Engineer: A loop proline, just ahead of a phenylalanine, marks this site on a response regulator from Nitrospirota. The binder is a 64-residue minibinder with two helices.

Target: MKKILIADDEVPIRLLIHSTLESEEYHIIESENGPDTVAKCLEERPDLLILDLMMPGISGEEVCKKVRSDLRTKAIPIIILTGRGKLSENEAKSFDANVYLTKPFSPLELLDCVSKILTRKK

Starting binder: MSEEEFERFLEAAREYLEYMRRLFKEEGDESEEEEEEARKIADEIIIIARRKYERYRRRRRRRQ

Structure prediction before any mutation:
């Protein structure tokens, strides 16, 4: 069973992602702020992080950098969610994320990305 | 259980579509292209809802 952490402070986004991915194959964990996201990556060691860059407090950018800088979490695949035109190509490359989706995102595309990432990762 | 999963998805989808409409209004990006994109996402939600419902029916027939 694969563990997926959803980090987004916007309730409609979290609810849609959670309900879209909900299955017997995935265990879903949620976070609504940056510090909690970093803590849960360390505590729960998810197999996938879905990360919103637009969270209040510690930004998603900083969360991604913290996850990538720690040996315990740096290998966790990351799907980044961002608003249209809010992330430059240089910023995207600096995060070393596996997939980038713009909001509003396609739920079918999200499902496909999650399946492909988790099928590769053991 | 699976019936509850289906109902949760439908409610989450409704809230998401409302969120999308607010987002487009507030940003002043109500173009024909954005309405088409929203329509495509709504169609995808229907597809996903049907898949979840069919899985629920198959699981109930198998489990008892």
């Amino acid at each position: 069973m694969k563990k997926i952490l959803i980090a987004d402070d916007e309730v409609p986004i979290r609810l849609l992602i959670h309900s879209t991915l909900e299955s017997e194959e995935y265990h879903i964990i949620e976070s609504e702020n940056g510090p909690d996201t970093v803590a849960k990556c360390l505590e729960e060691r998810p197999d996938l992080l879905i990360l919103d860059l637009m969270m209040p407090g510690i930004s998603g950018e900083e969360v991604c950098k913290k996850v990538r800088s720690d040996l315990r979490t740096k290998a966790i695949p990351i799907i980044i969610l961002t608003g249209r035109g809010k992330l430059s190509e240089n910023e995207a490359k600096s995060f070393d994320a596996n997939v980038y989706l713009t909001k509003p995102f396609s739920p079918l595309e999200l499902l496909d990305c999650v399946s492909k990432i988790l099928t590769r990762k053991k | 259980m699976s019936e509850e999963e289906f109902e949760r998805f439908l409610e989450a989808a409704r809230e998401y579509l409302e969120y999308m409409r607010r987002l487009f209004k507030e940003e002043g990006d109500e173009s024909e292209e954005e309405e088409e994109e929203a329509r495509k996402i709504a169609d995808e939600i229907i597809i996903i809802a049907r898949r979840k419902y069919e899985r629920y029916r198959r699981r109930r027939r198998r489990r008892q």

How do they meet?

Analyst: The structures and binding effects here are all computed, not measured. That proline is the target's P104, which touches the binder's M20, F24 and I41. The binder's first helix also lies along the target's P12 to T20, while its second covers P107, L108 and L111. The target's charged E22 and R84 flank this largely nonpolar surface.

Engineer: What does E27K/R59N do to the binder?

Analyst: Predicted binding is essentially unchanged, so the parent stays. In the first helix, K27 puts a positive charge near the target's R84, which E27 only grazes. Late in the second, N59 gives up most of R59's contact with the target's E24. Both changes seem tolerable at the rim.

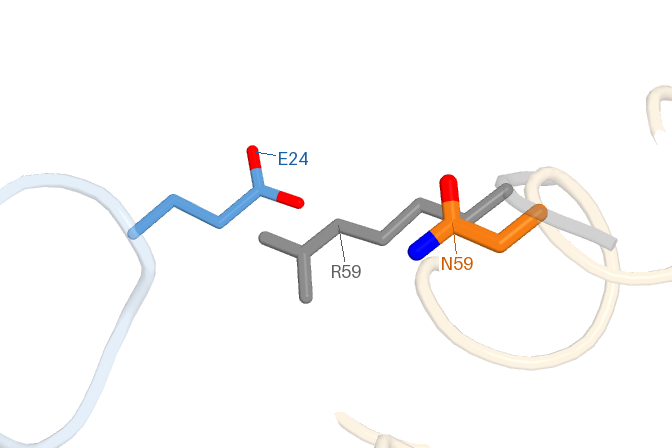
R59N beside the target's E24, with the old side chain gray, the new one orange and target residues blue. In every panel, a dashed line is a polar contact in that particular model; the text goes by what most predictions agree on, which may be fewer bonds.

Engineer: And R8Y/Y16M/I45M?

Analyst: It ranks worse, with no reliable bound structure. In the parent, R8 forms a salt bridge with the target's E22, and Y16 sits against the target's I13, L16 and F105, hydrogen bonding to the F105 backbone. Tyrosine lacks the charge and methionine the hydroxyl, so either loss could matter, as could replacing I45 near the target's P107.

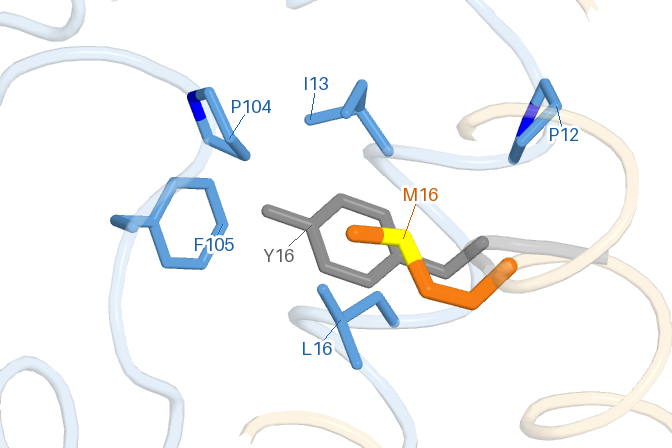
Y16M with the target's P12, I13, L16, P104 and F105.

Engineer: How about E27W/D29Y?

Analyst: The calculation disfavors it and cannot place the binder with confidence. E27 only brushes the target's R84, and D29, in the binder's loop, has no lasting partner, so contacts explain little. Trading acids for bulky aromatics may disturb the turn or weaken attraction to R84.

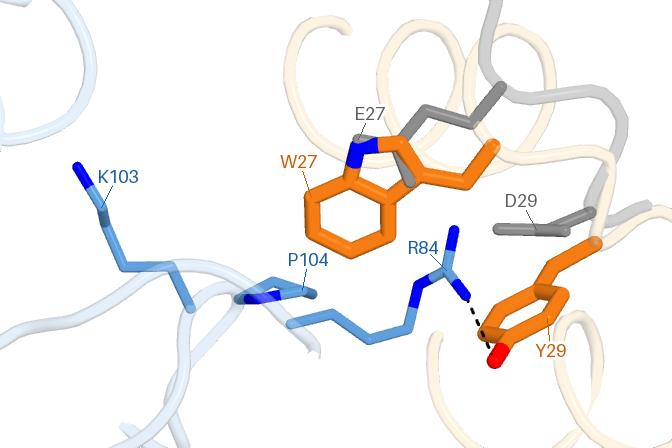
E27W/D29Y with the target's R84, K103 and P104.

Engineer: What about Y19W/I45L, one in each helix?

Analyst: Predicted binding is stronger, and this becomes the parent. W19 keeps tyrosine's hydrogen bond to the target's E10 and its packing against E10, P12 and I13, while the larger ring also reaches P104. L45 rests on the target's P107, which I45 hardly reaches. Better coverage of both prolines is a plausible reason, though neither mutation is isolated.

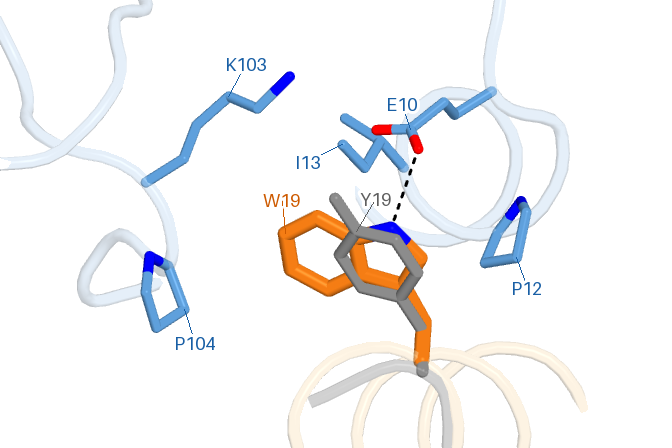
Y19W with the target's E10, P12, I13, K103 and P104.

Engineer: How does E5L/E34R/E37R/I41R fare?

Analyst: It ranks far worse, and its placement is uncertain. The parent's E34 and E37, in the second helix, pair with the target's R84, so arginines there would likely repel it. R41 puts charge where isoleucine covers the target's P104 and P107. L5 removes an acid near the target's E22, but its separate effect is unknown.

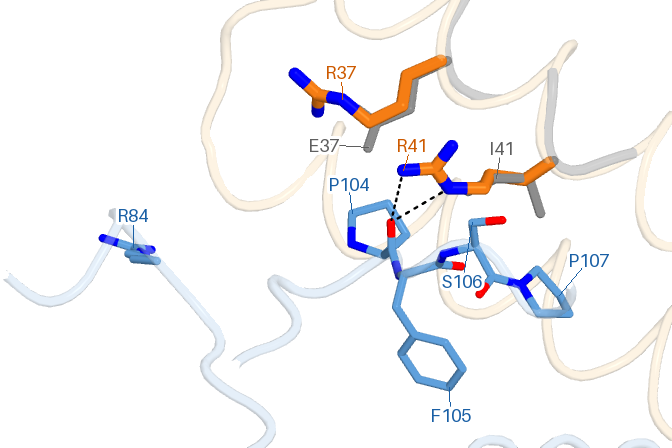
I41R and E37R with the target's R84 and P104 to P107.

Engineer: And E5Q/F9L, early in the first helix?

Analyst: Predicted binding is weaker. F9 spans the target's S19 and T20, whereas the smaller L9 holds only S19. Q5 sheds a like charge near the target's E22 but scarcely contacts it. The binder's D29 gains a salt bridge to R84, yet its E44 leaves P107 and its I48 leaves L111, suggesting a shifted fit.

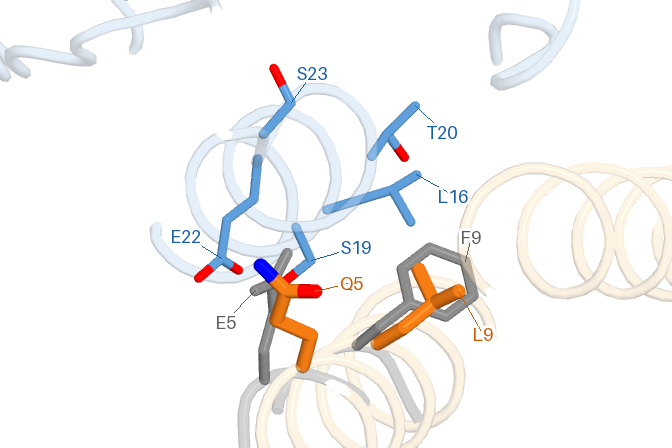
F9L and E5Q with the target's L16, S19, T20, E22 and S23.

Engineer: What happens with F9I/E34L/E37R/E44F?

Analyst: The calculation strongly disfavors it and finds no dependable arrangement. The mutant gives up the F9 ring and two acids facing the target's R84. It also loses E44, which hydrogen bonds to the target's S106 and L108 backbone. Phenylalanine cannot make those bonds, but the blame may be shared.

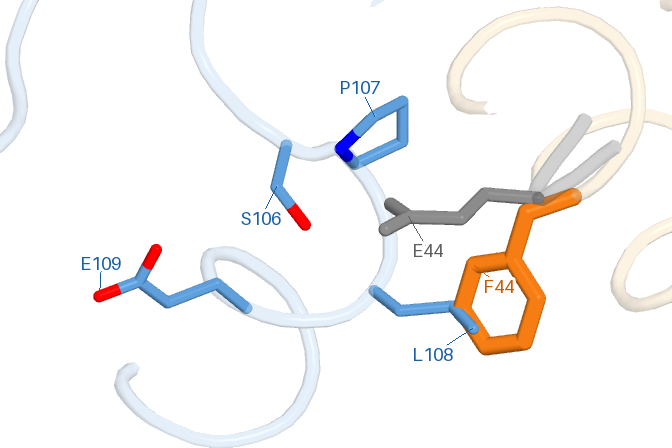
E44F laid onto the parent's pose, with the target's S106, P107, L108 and E109.

Engineer: What of E5Q/E15G/K25E, all in the first helix?

Analyst: This mutant ranks better and is carried forward. Q5 stays against the target's E22 without repelling it, which may help. G15 loses a faint touch on the target's L15, position 25 has no steady partner either way, and W19 loses its packing on the target's E10. E5Q also appears in the weaker mutant with F9L, so it does not guarantee a gain.

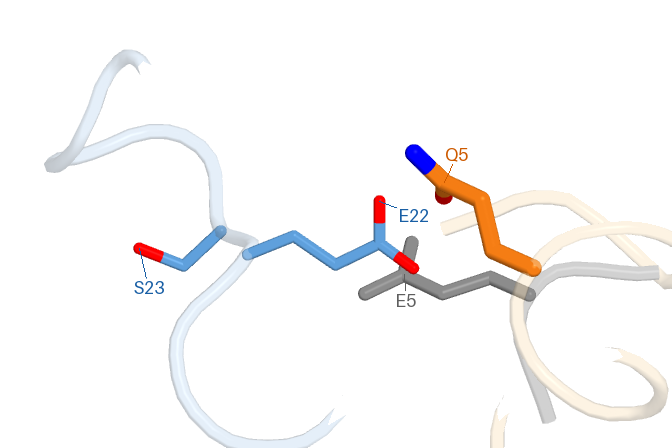
E5Q with the target's E22 and S23.

Engineer: And M20I/I41T/I46A?

Analyst: It ranks about level, leaving the parent in place. I20 covers the target's P104 as methionine does, while the smaller T41 keeps P107 but releases P104. Position 46 makes no regular contact, and W19 regains its packing on the target's E10. Small gains and losses may cancel.

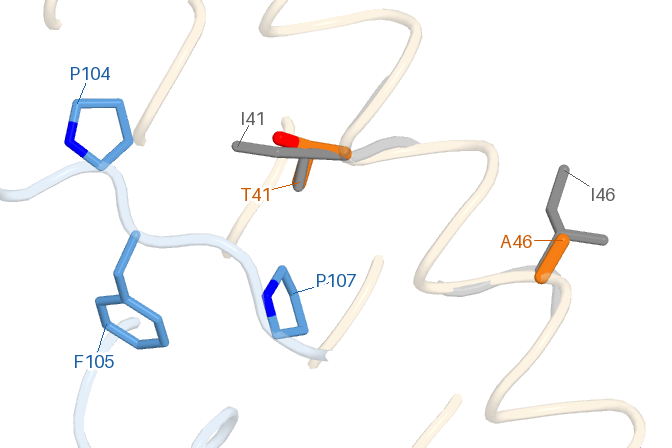
I41T and I46A with the target's P104, F105 and P107.

Engineer: What does A13L/Y16F/F24D/E44M give?

Analyst: Predicted binding is much weaker, with no trustworthy complex. F16 lacks the hydroxyl for bonding to the target's F105 backbone, and M44 cannot replace glutamate's hydrogen bonds. D24 swaps a ring on the target's P104 for a charge, and L13 adds bulk near its L16. Any of these could contribute.

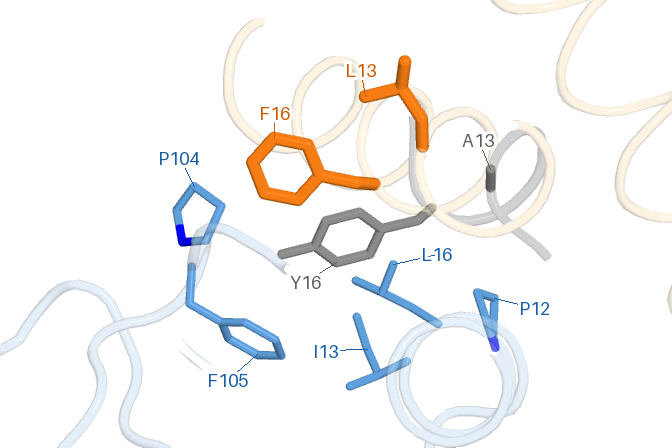
Y16F and A13L with the target's P12, I13, L16, P104 and F105.

Engineer: How about S2T/M20I/I46A/R55L?

Analyst: The calculation favors it, making it the new parent. I20 still sits on the target's P104, and positions 2, 46 and 55 stay clear of steady contact. W19 recovers its packing on the target's E10, while R59 loses a salt bridge to the target's E24. These contacts do not readily explain the gain, and M20I/I46A also appears in the level mutant with I41T.

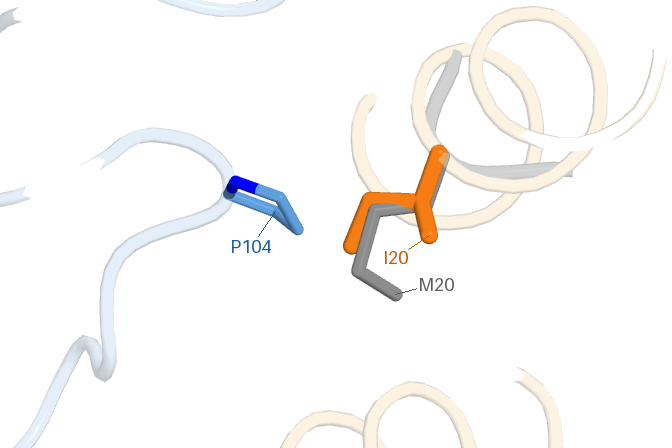
M20I with the target's P104.

Engineer: And A12G/F24L/E44L/I48M?

Analyst: It ranks far worse. L44 touches the target's L108 but loses the hydrogen bonds, and M48 keeps only P107 of the P107, L108 and L111 patch. G12 loosens from the target's L15, and L24 leaves P104. Although the binder's E11 picks up L15, its Y16, I41 and K52 all lose contacts, suggesting that the interface loosens broadly.

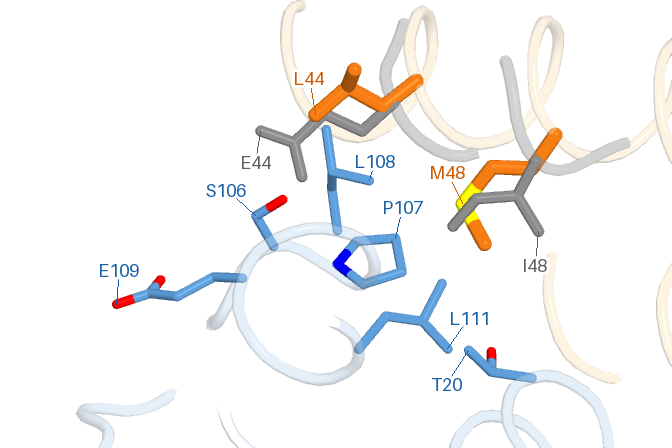
E44L and I48M with the target's T20, S106 to E109, and L111.

Engineer: What about E44M/I48S, a turn apart in the second helix?

Analyst: Predicted binding is far weaker. M44 keeps only its packing on the target's L108, and the small, polar S48 abandons the nonpolar patch. The binder's F9 gains P107, but its Y16, F24 and I41 slip off F105, P104 and P107 respectively. Positions 44 and 48 seem to seat the binder, though their shares cannot be separated.

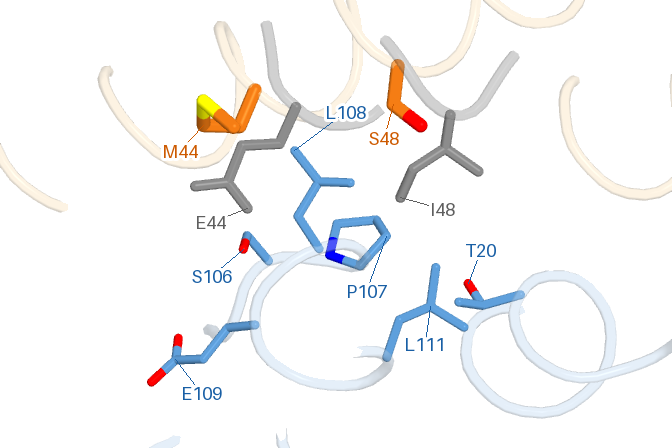
E44M and I48S with the target's T20, S106 to E109, and L111.

Engineer: And L23H/E27Q, late in the first helix?

Analyst: The ranking hardly moves, and the parent stays. L23 grazes the target's P104, and H23 only skims it and K103. Q27 drops the salt bridge that E27 makes with R84 in this parent. That bridge seems dispensable, perhaps because E34 and E37 remain.

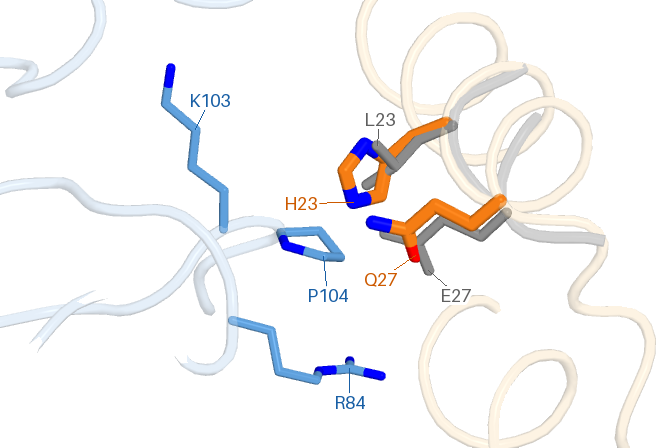
L23H and E27Q with the target's R84, K103 and P104.

Engineer: How does F9H/I20L/E37L compare?

Analyst: The calculation disfavors it. H9 gains a hydrogen bond to the target's S19 but loses T20, as L9 does. L20 keeps the target's P104, while L37 gives up a salt bridge to R84. New contacts from the binder's L45 to L16 and R59 to E24 apparently do not compensate.

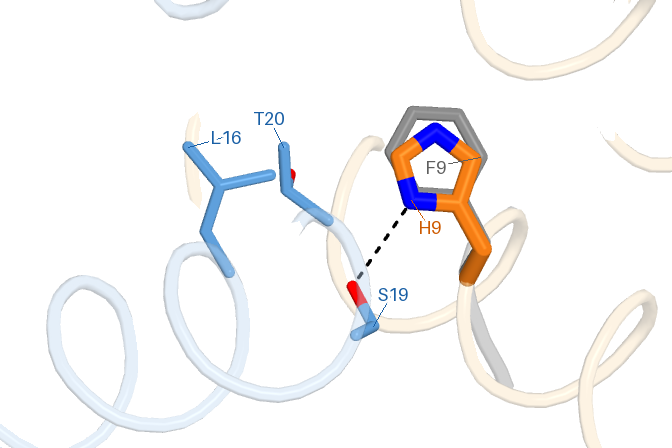
F9H with the target's L16, S19 and T20.

Engineer: What comes of A12K/I41L/I47L?

Analyst: It ranks much worse. K12 keeps the target's L15 and reaches S19, while L41 keeps P104 but trades P107 for S106. L47 settles against the target's L108, and R59 regains its salt bridge. The contacts alone do not account for so large a drop. A long, charged lysine may suit alanine's spot poorly, or leucine may be the wrong shape at 41.

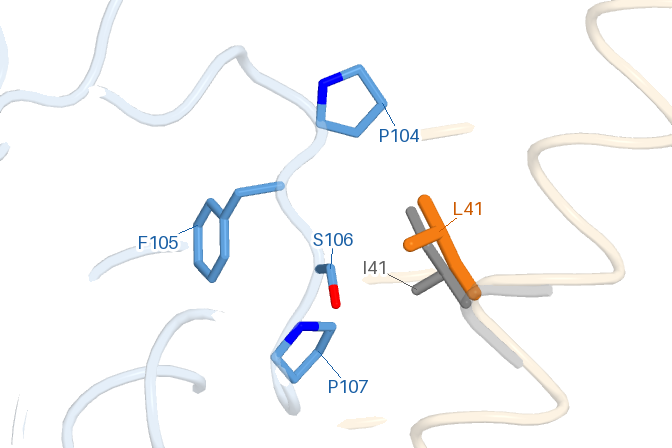
I41L with the target's P104, F105, S106 and P107.

Engineer: And R8Q/Y16W/E34D?

Analyst: Predicted binding is much weaker. Q8 loses the salt bridge to the target's E22. W16 keeps the target's I13, L16 and F105 and adds P104, but loses the F105 backbone hydrogen bond. D34 still pairs with R84, so the two lost polar interactions are the likelier causes.

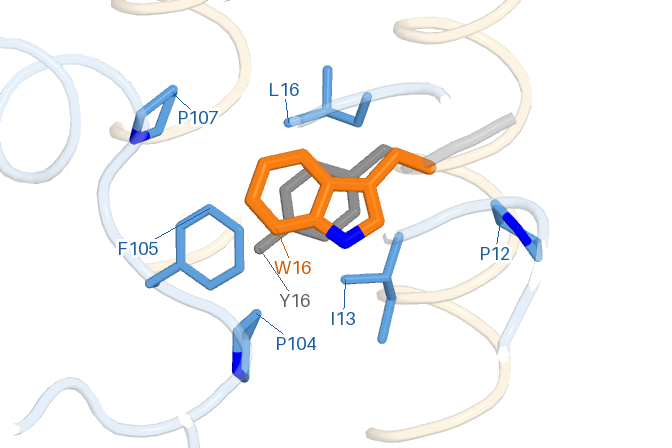
Y16W with the target's P12, I13, L16, P104, F105 and P107.

Engineer: What about E11R/I41T/R61A?

Analyst: Predicted binding is about the same, so the parent is kept. Positions 11 and 61 have no steady partner before or after. T41 again holds the target's P107 and releases P104, suggesting that a smaller branched side chain is acceptable there.

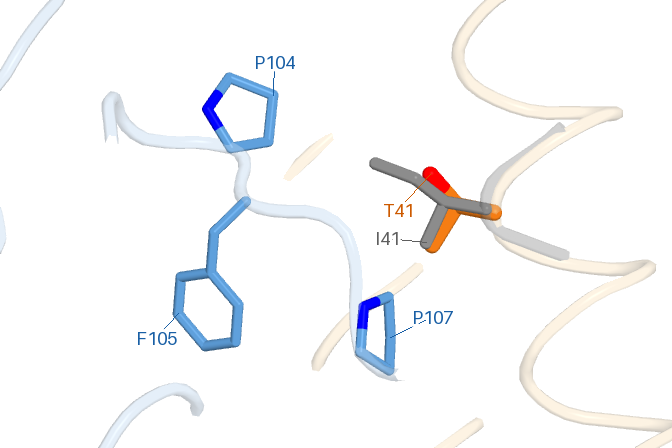
I41T with the target's P104, F105 and P107.

Engineer: Which design ranks best overall?

Analyst: The one carrying S2T/E5Q/E15G/Y19W/M20I/K25E/I45L/I46A/R55L. It ranks far better than the start, with a confidently predicted interface.

Its sequence: MTEEQFERFLEAARGYLEWIRRLFEEEGDESEEEEEEARKIADELAIIARRKYELYRRRRRRRQ

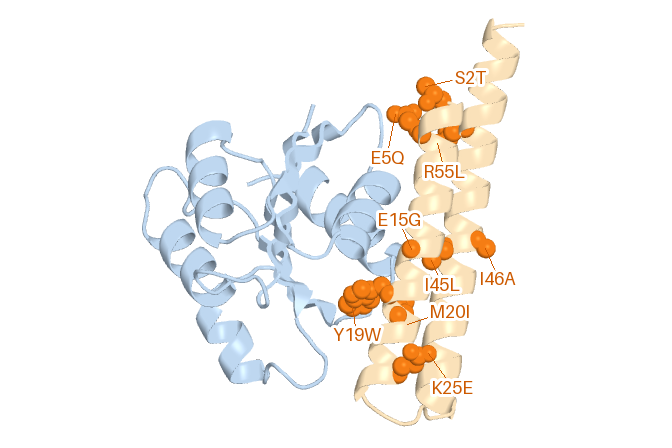
The final complex, with the target pale blue, the binder pale orange and side chains that differ from the start as orange spheres.

Engineer: So what does this target want from a binder?

Analyst: The predictions favor nonpolar coverage with well-placed hydrogen bonds, although grouped mutations make each position's role an inference. On the binder, that means tyrosine at 16 for the target's F105 backbone and glutamate at 44 for its S106 and L108 backbone. Every mutant replacing either ranks worse.

Around the target's P104 and P107, they favor W19, I20, F24, L45 and I48, with isoleucine or threonine at 41. F9 covers the target's S19 and T20, and the small A12 fits against its L15. At the edges, R8 and a neutral Q5 suit the target's E22, and acids at 34 and 37 suit its R84.

The calculation argues against trading those hydrogen bonds for bulk, shrinking 9 or 48, placing positive charge at 12 or 41, and putting arginines at 34 and 37, opposite the target's R84.